# Editing a minibinder against ribonuclease VapC

The target is ribonuclease VapC from Hyphomicrobiales.

Target sequence: MFIDASAVIASLTGEPEAEIVGAKIDAARTAFAVSPVSLLETVANLARILREDHDTAHARVQEFLRVLDARTVSITPEIGMTAIAAHARYGKGRGHKARLNLGDCFAYACAKQLRVPLLCVGDDFIHTDVKVA

Starting binder, 82 residues: MTLLEKERRGEATPEEMDRLVEIKLELLERGAPHMTPEEARRALRRGRLKAAQSIVRNPKGFSEKERERIYRKYDELAERIQ

The site is largely helical. It includes the target's nonpolar L12, I25, F32, F64, V67 and L68, its acidic E19, D26 and E63, and its basic R29, R60 and R66. The binder faces it with helices 3 and 4.

All structures and effects on binding here are computational predictions, not measurements. Each step edits the baseline, meaning the best binder so far. Residues belong to the binder unless marked as the target's.

## Step 1

Problem: Does it hurt binding to change L to A at position 25, R to A at position 48 and A to L at position 52?

Solution: No, predicted binding improves greatly, and this becomes the baseline. On helix 3, A52 touches target V67, whereas L52 reaches target L12, E63 and F64, plausibly filling a nonpolar gap. A48 rests against target V67 in place of arginine's backbone hydrogen bond. Position 25, on helix 2, has no steady contact either way. The pose shifts, bringing R45 against target I25 and L68. No single edit can take the credit.

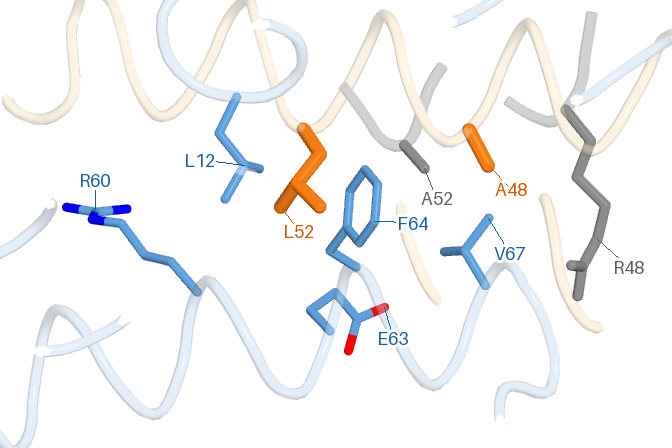
A to L at position 52 and R to A at position 48 (old side chains gray, new orange), with target L12, E63, F64 and V67 (blue). Only one of the repeated predictions is pictured each time, with dashes for its possible hydrogen bonds; the description keeps to bonds found in a majority of the models.

## Step 2

Problem: Should Q to L at position 53 count as a gain in binding?

Solution: No, the predicted loss is large. Q53, on helix 3, hydrogen-bonds to the backbone of target S11. Leucine touches that residue but cannot supply the bond, which may be why the pose shifts.

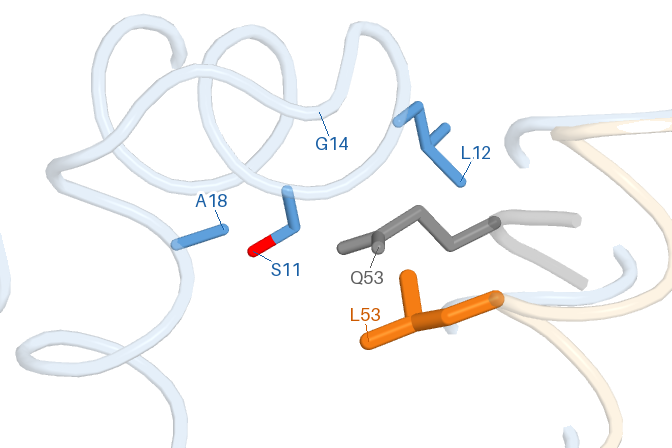
Q to L at position 53, with target S11, L12, G14 and A18.

## Step 3

Problem: Is it a downgrade to combine I to D at position 55, V to F at position 56 and Y to R at position 71?

Solution: Yes, a large predicted downgrade, although D55 and R71 form salt bridges with target R60 and E63, respectively. F56 keeps valine's partners, target L12, L50 and R60, and may crowd them, while R71 may be repelled by target R66. The effects cannot be separated.

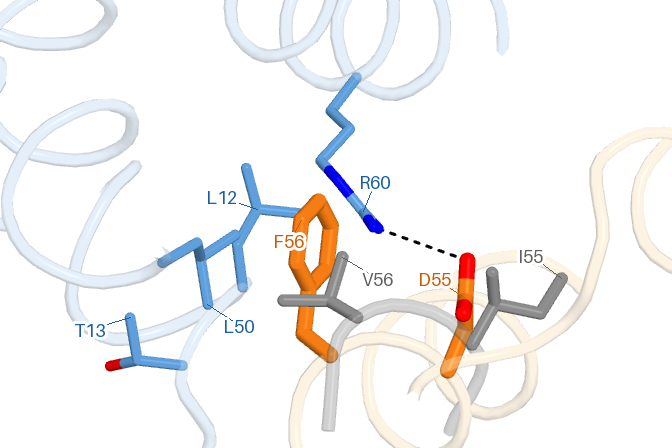
V to F at position 56 and I to D at position 55, with target L12, L50 and R60.

## Step 4

Problem: Would R to Q at position 46, K to V at position 50 and L to F at position 52 tighten or loosen the grip?

Solution: They are predicted to loosen it greatly, and no reliable pose emerges. The edits remove the charges that pair with target E19 and D26 and enlarge a closely packed residue. Either change could contribute.

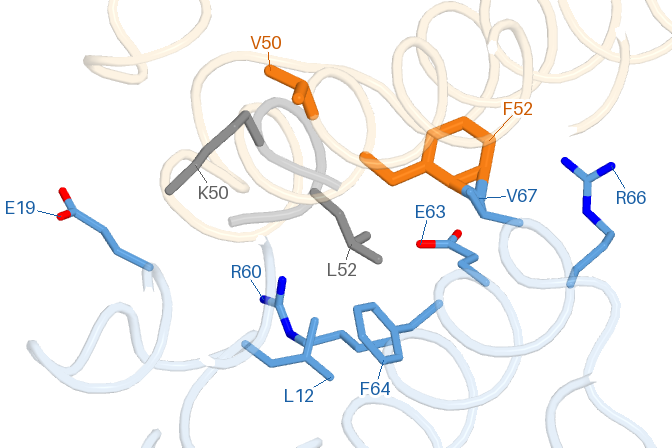
L to F at position 52 and K to V at position 50, with target L12, E19 and F64.

## Step 5

Problem: True or false: R to E at position 42, L to R at position 52 and R to K at position 57 together outperform the baseline?

Solution: False, predicted binding is far weaker, and the binder's placement is uncertain. Putting a charge against target L12 and F64 is a plausible cause, though the edits also alter residues touching target D26 and T13.

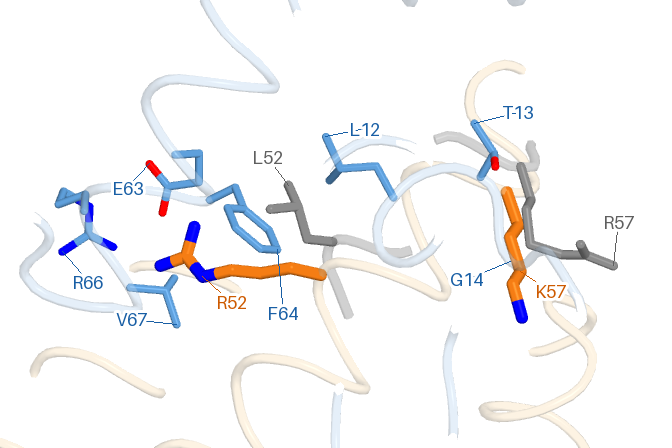
L to R at position 52 and R to K at position 57, overlaid on the earlier pose, with target L12, T13 and F64.

## Step 6

Problem: Would Q to H at position 53 raise or lower binding?

Solution: Neither is predicted, so the baseline stays. Histidine trades the hydrogen bond to target S11's backbone for one to target G14's, and touches target L12, T13 and A18. Either bond seems to serve.

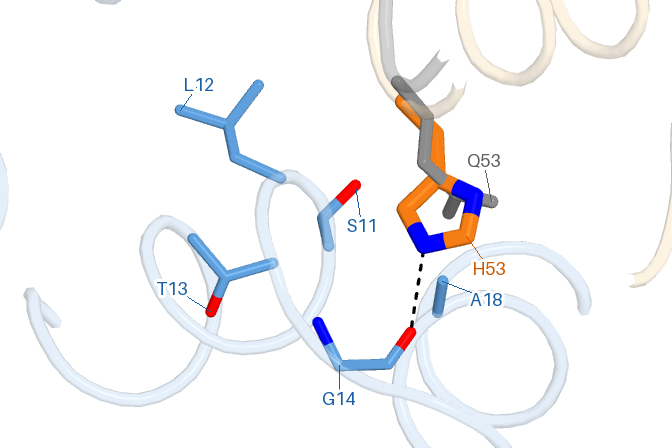
Q to H at position 53, with target S11, G14 and A18.

## Step 7

Problem: Does R to Y at position 46 hurt binding?

Solution: No, it is predicted to be essentially neutral, and is not kept. Arginine's salt bridges to target E19 and D26 give way to tyrosine lying against that aspartate, so the bridges appear replaceable.

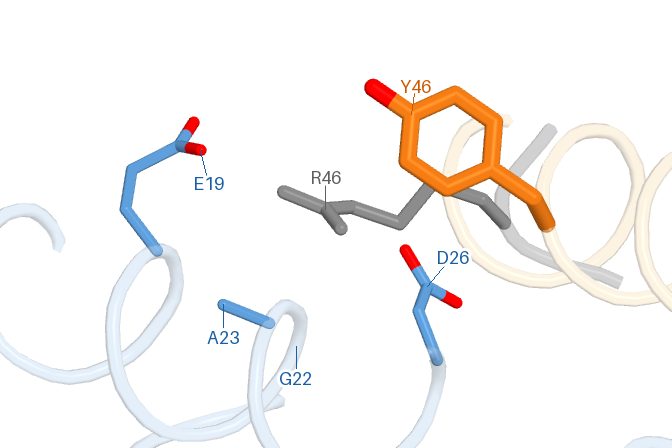
R to Y at position 46, with target E19, G22 and D26.

## Step 8

Problem: Do R to H at position 42, R to D at position 46 and L to K at position 52 amount to a gain in binding?

Solution: No, predicted binding drops sharply, with no trustworthy pose. In the baseline's arrangement, D46 would face the target's acidic E19 and D26, and K52 its nonpolar L12 and F64. Both look like mismatches, but neither is tested alone.

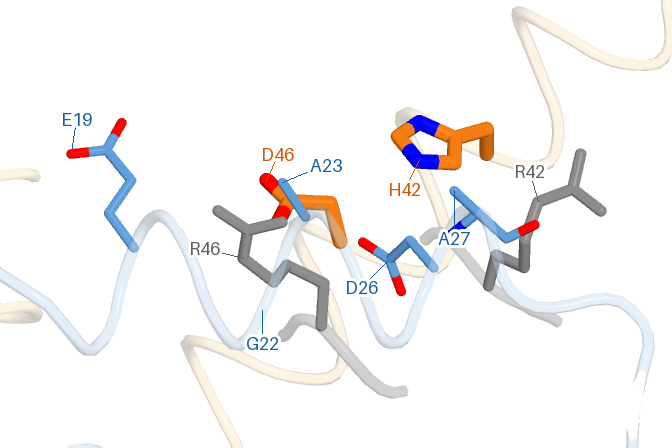
R to D at position 46 and R to H at position 42, with target E19 and D26.

## Step 9

Problem: Is L to F at position 49 a downgrade?

Solution: No, it is a lateral move in the prediction, and leucine stays. On helix 3, phenylalanine keeps target F64 and V67 and adds target I25 and L68. However, the pose shifts and R45 stops packing against target I25, perhaps offsetting the gain.

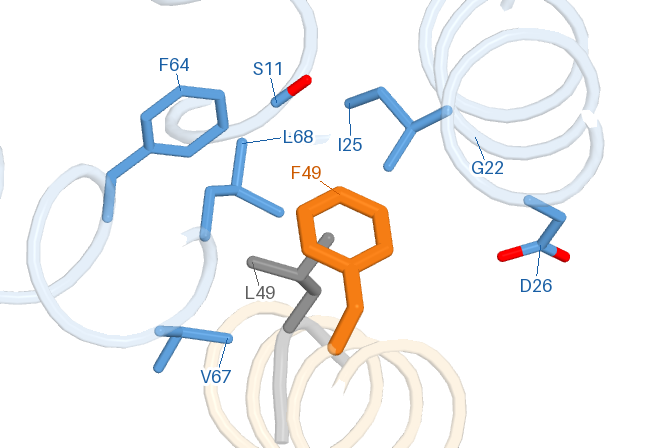
L to F at position 49, with target I25, F64, V67 and L68.

## Step 10

Problem: Would R to K at position 45 tighten or loosen the grip?

Solution: It is expected to loosen it. R45, on helix 3, hydrogen-bonds to target I25's backbone and lies against target I25, F32 and L68. Lysine retains only the last contact, suggesting that charge cannot replace arginine's broad, flat tip.

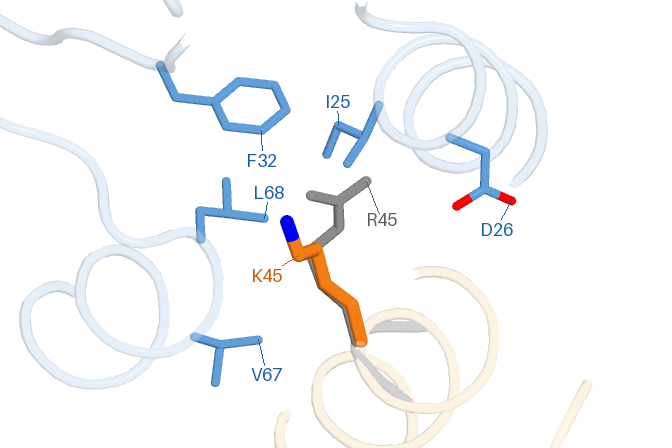
R to K at position 45, with target I25, F32 and L68.

## Step 11

Problem: True or false: R to S at position 45 outperforms the baseline?

Solution: False, it is predicted to fall far short. Serine finds a hydrogen bond to target V67's backbone, but seems too short to cover the nonpolar surface that arginine spans.

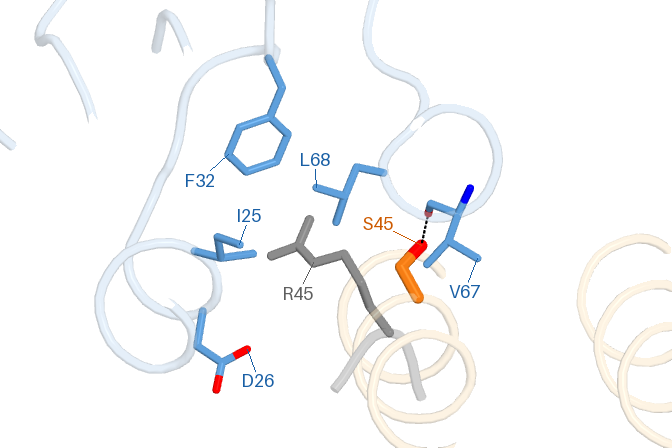
R to S at position 45, with target I25, F32, V67 and L68.

## Step 12

Problem: Would R to W at position 42, K to Y at position 50 and L to T at position 52 raise or lower binding?

Solution: They lower predicted binding greatly. W42 touches target A28 and R29, but Y50 loses the salt bridge to target E19, and T52 keeps only target F64. Thinner packing at position 52 is one possible cause.

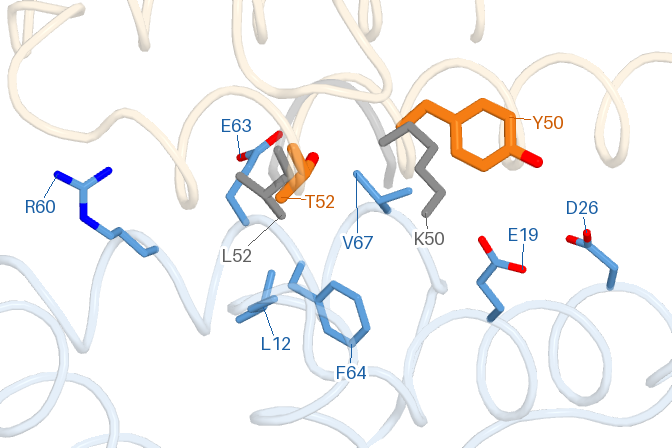
L to T at position 52 and K to Y at position 50, with target L12, E19 and F64.

## Step 13

Problem: Does Q to R at position 53 hurt binding?

Solution: No, predicted binding is about level, and glutamine stays. Like histidine, arginine hydrogen-bonds to target G14's backbone and touches target L12 and A18. This supports a role for backbone bonding here.

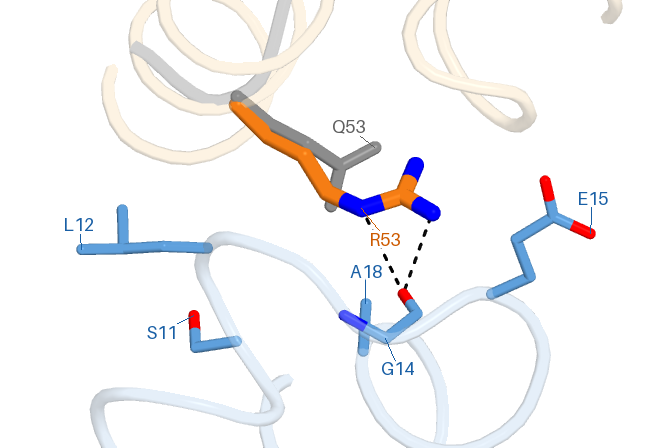
Q to R at position 53, with target L12, G14 and A18.

## Step 14

Problem: Should R to M at position 45, Q to K at position 53 and Y to M at position 71 count as a gain in binding?

Solution: No, a loss is predicted. M45 keeps target F32 and L68, and K53 pairs with target E15 and E19, but both positions lose their hydrogen bonds to the target backbone. M71 only grazes the target. Any of these could contribute.

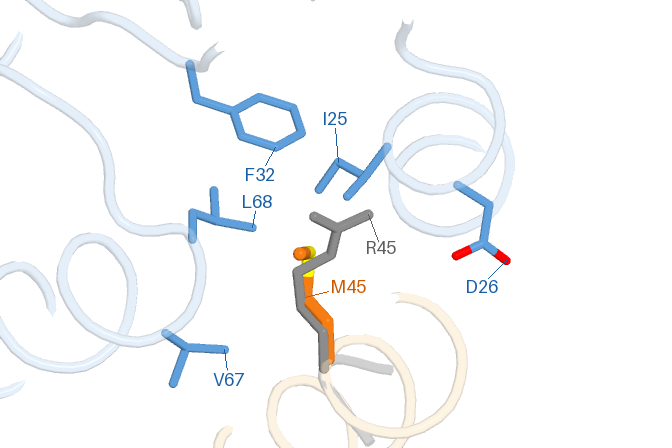
R to M at position 45, with target I25, F32 and L68.

## Step 15

Problem: Is R to L at position 45 a downgrade?

Solution: Yes, a large one is predicted, with no dependable pose to inspect. Leucine lacks arginine's reach and cannot bond to target I25's backbone, so nonpolar bulk alone seems insufficient.

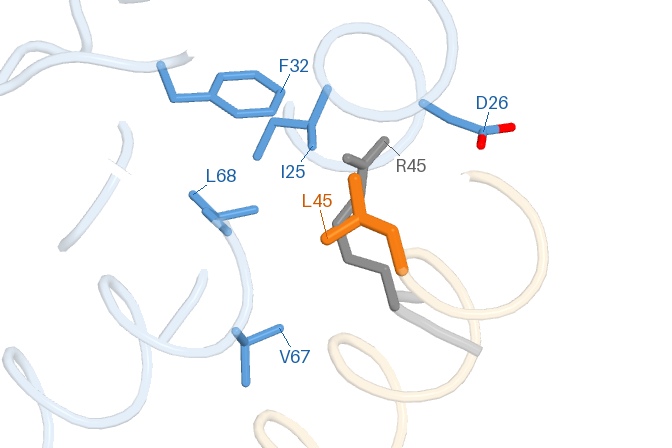
R to L at position 45, with target I25, F32 and L68.

## Step 16

Problem: Would Y to H at position 71 tighten or loosen the grip?

Solution: Neither, by the prediction, so tyrosine stays. Both rings rest against target E63 from helix 4, and the smaller one appears adequate.

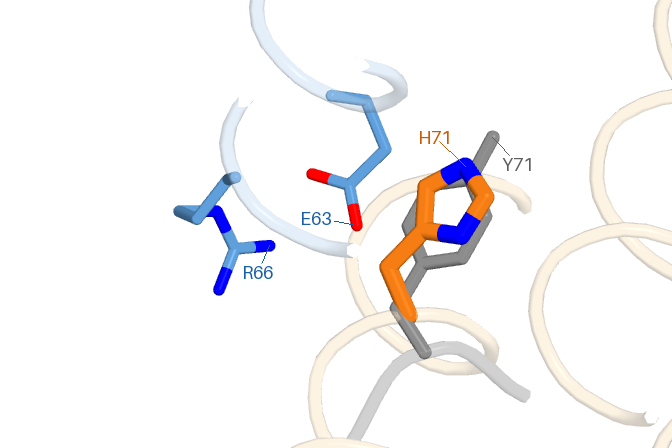
Y to H at position 71, with target E63 and R66.

## Step 17

Problem: True or false: V to A at position 56 outperforms the baseline?

Solution: True, predicted binding improves, and this becomes the baseline. On helix 3, valine touches target L12, L50 and R60, while alanine keeps only the first. The pose shifts, with R42 now against target R29. A smaller side chain may let the helix settle better, but the contacts alone do not explain the gain.

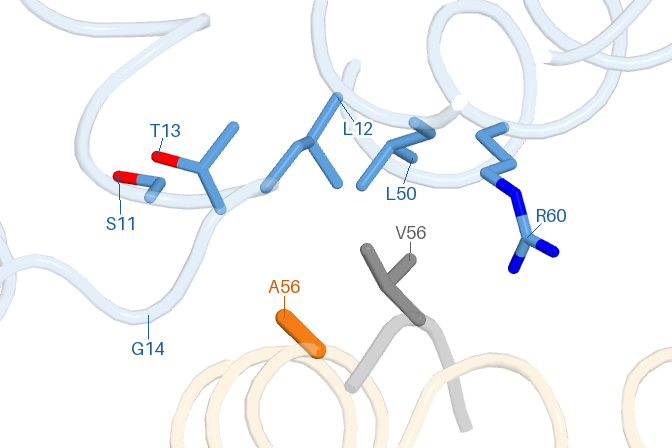
V to A at position 56, with target L12, L50 and R60.

## Step 18

Problem: Would D to K at position 75 raise or lower binding?

Solution: It is expected to lower it greatly. D75, on helix 4, forms a salt bridge with target R66, whereas lysine has no lasting contact. Reversing the charge probably turns attraction into repulsion.

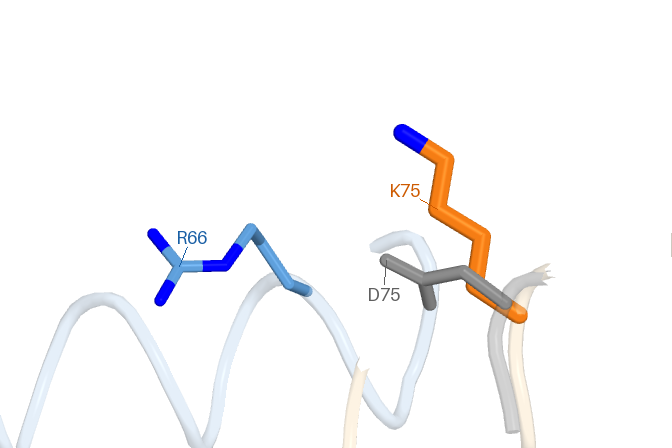
D to K at position 75, with target R66.

## Step 19

Problem: Does L to E at position 49 hurt binding?

Solution: Yes, predicted binding suffers badly, and the binder cannot be placed reliably. Leucine sits against target I25. Since phenylalanine is tolerated here, the likely trouble is burying a charge on a nonpolar surface.

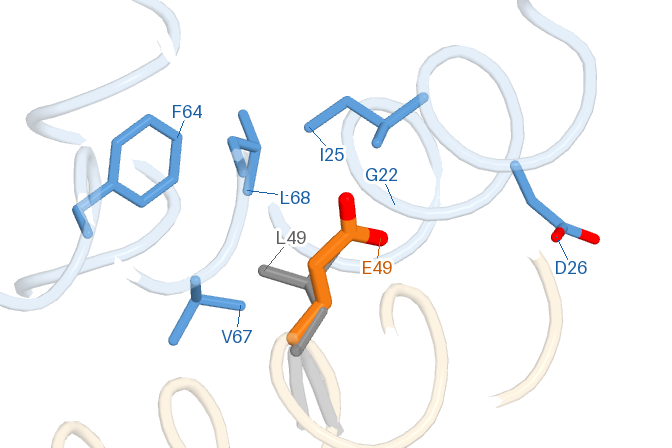
L to E at position 49, overlaid on the earlier pose, with target I25, F64, V67 and L68.

## The final design

The best design comes from step 17 and is predicted to bind far better than the start. It carries L to A at position 25, R to A at position 48, A to L at position 52 and V to A at position 56.

Final sequence: MTLLEKERRGEATPEEMDRLVEIKAELLERGAPHMTPEEARRALRRGALKALQSIARNPKGFSEKERERIYRKYDELAERIQ

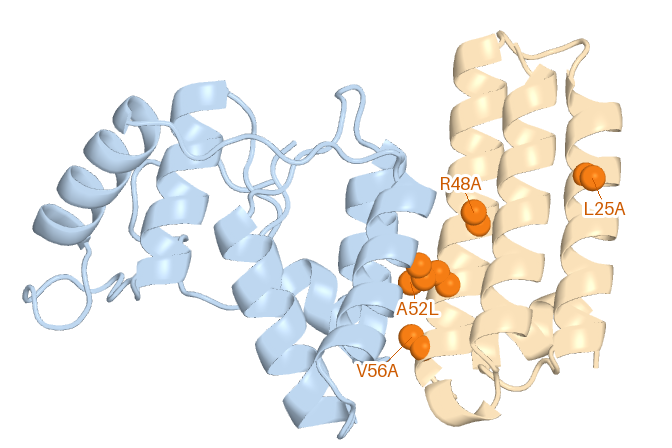
The final complex, with the target pale blue, the binder pale orange and side chains that differ from the start as orange spheres.

## What this target wants

The predictions favor a nonpolar center on helix 3: leucine or phenylalanine at position 49 against target I25, a small alanine at 56 against target L12, and leucine at 52 against target L12, F64 and V67. Position 52 is only ever edited alongside others, so its role is less certain.

Around that center, they favor arginine at 45 and a residue at 53 that hydrogen-bonds to the target backbone, such as glutamine, histidine or arginine. On helix 4, they favor aspartate at 75 opposite target R66. Tyrosine at 46 and histidine at 71 are tolerated.

They argue against replacing R45, placing leucine at 53, reversing the charge at 75 and introducing charge into the nonpolar center.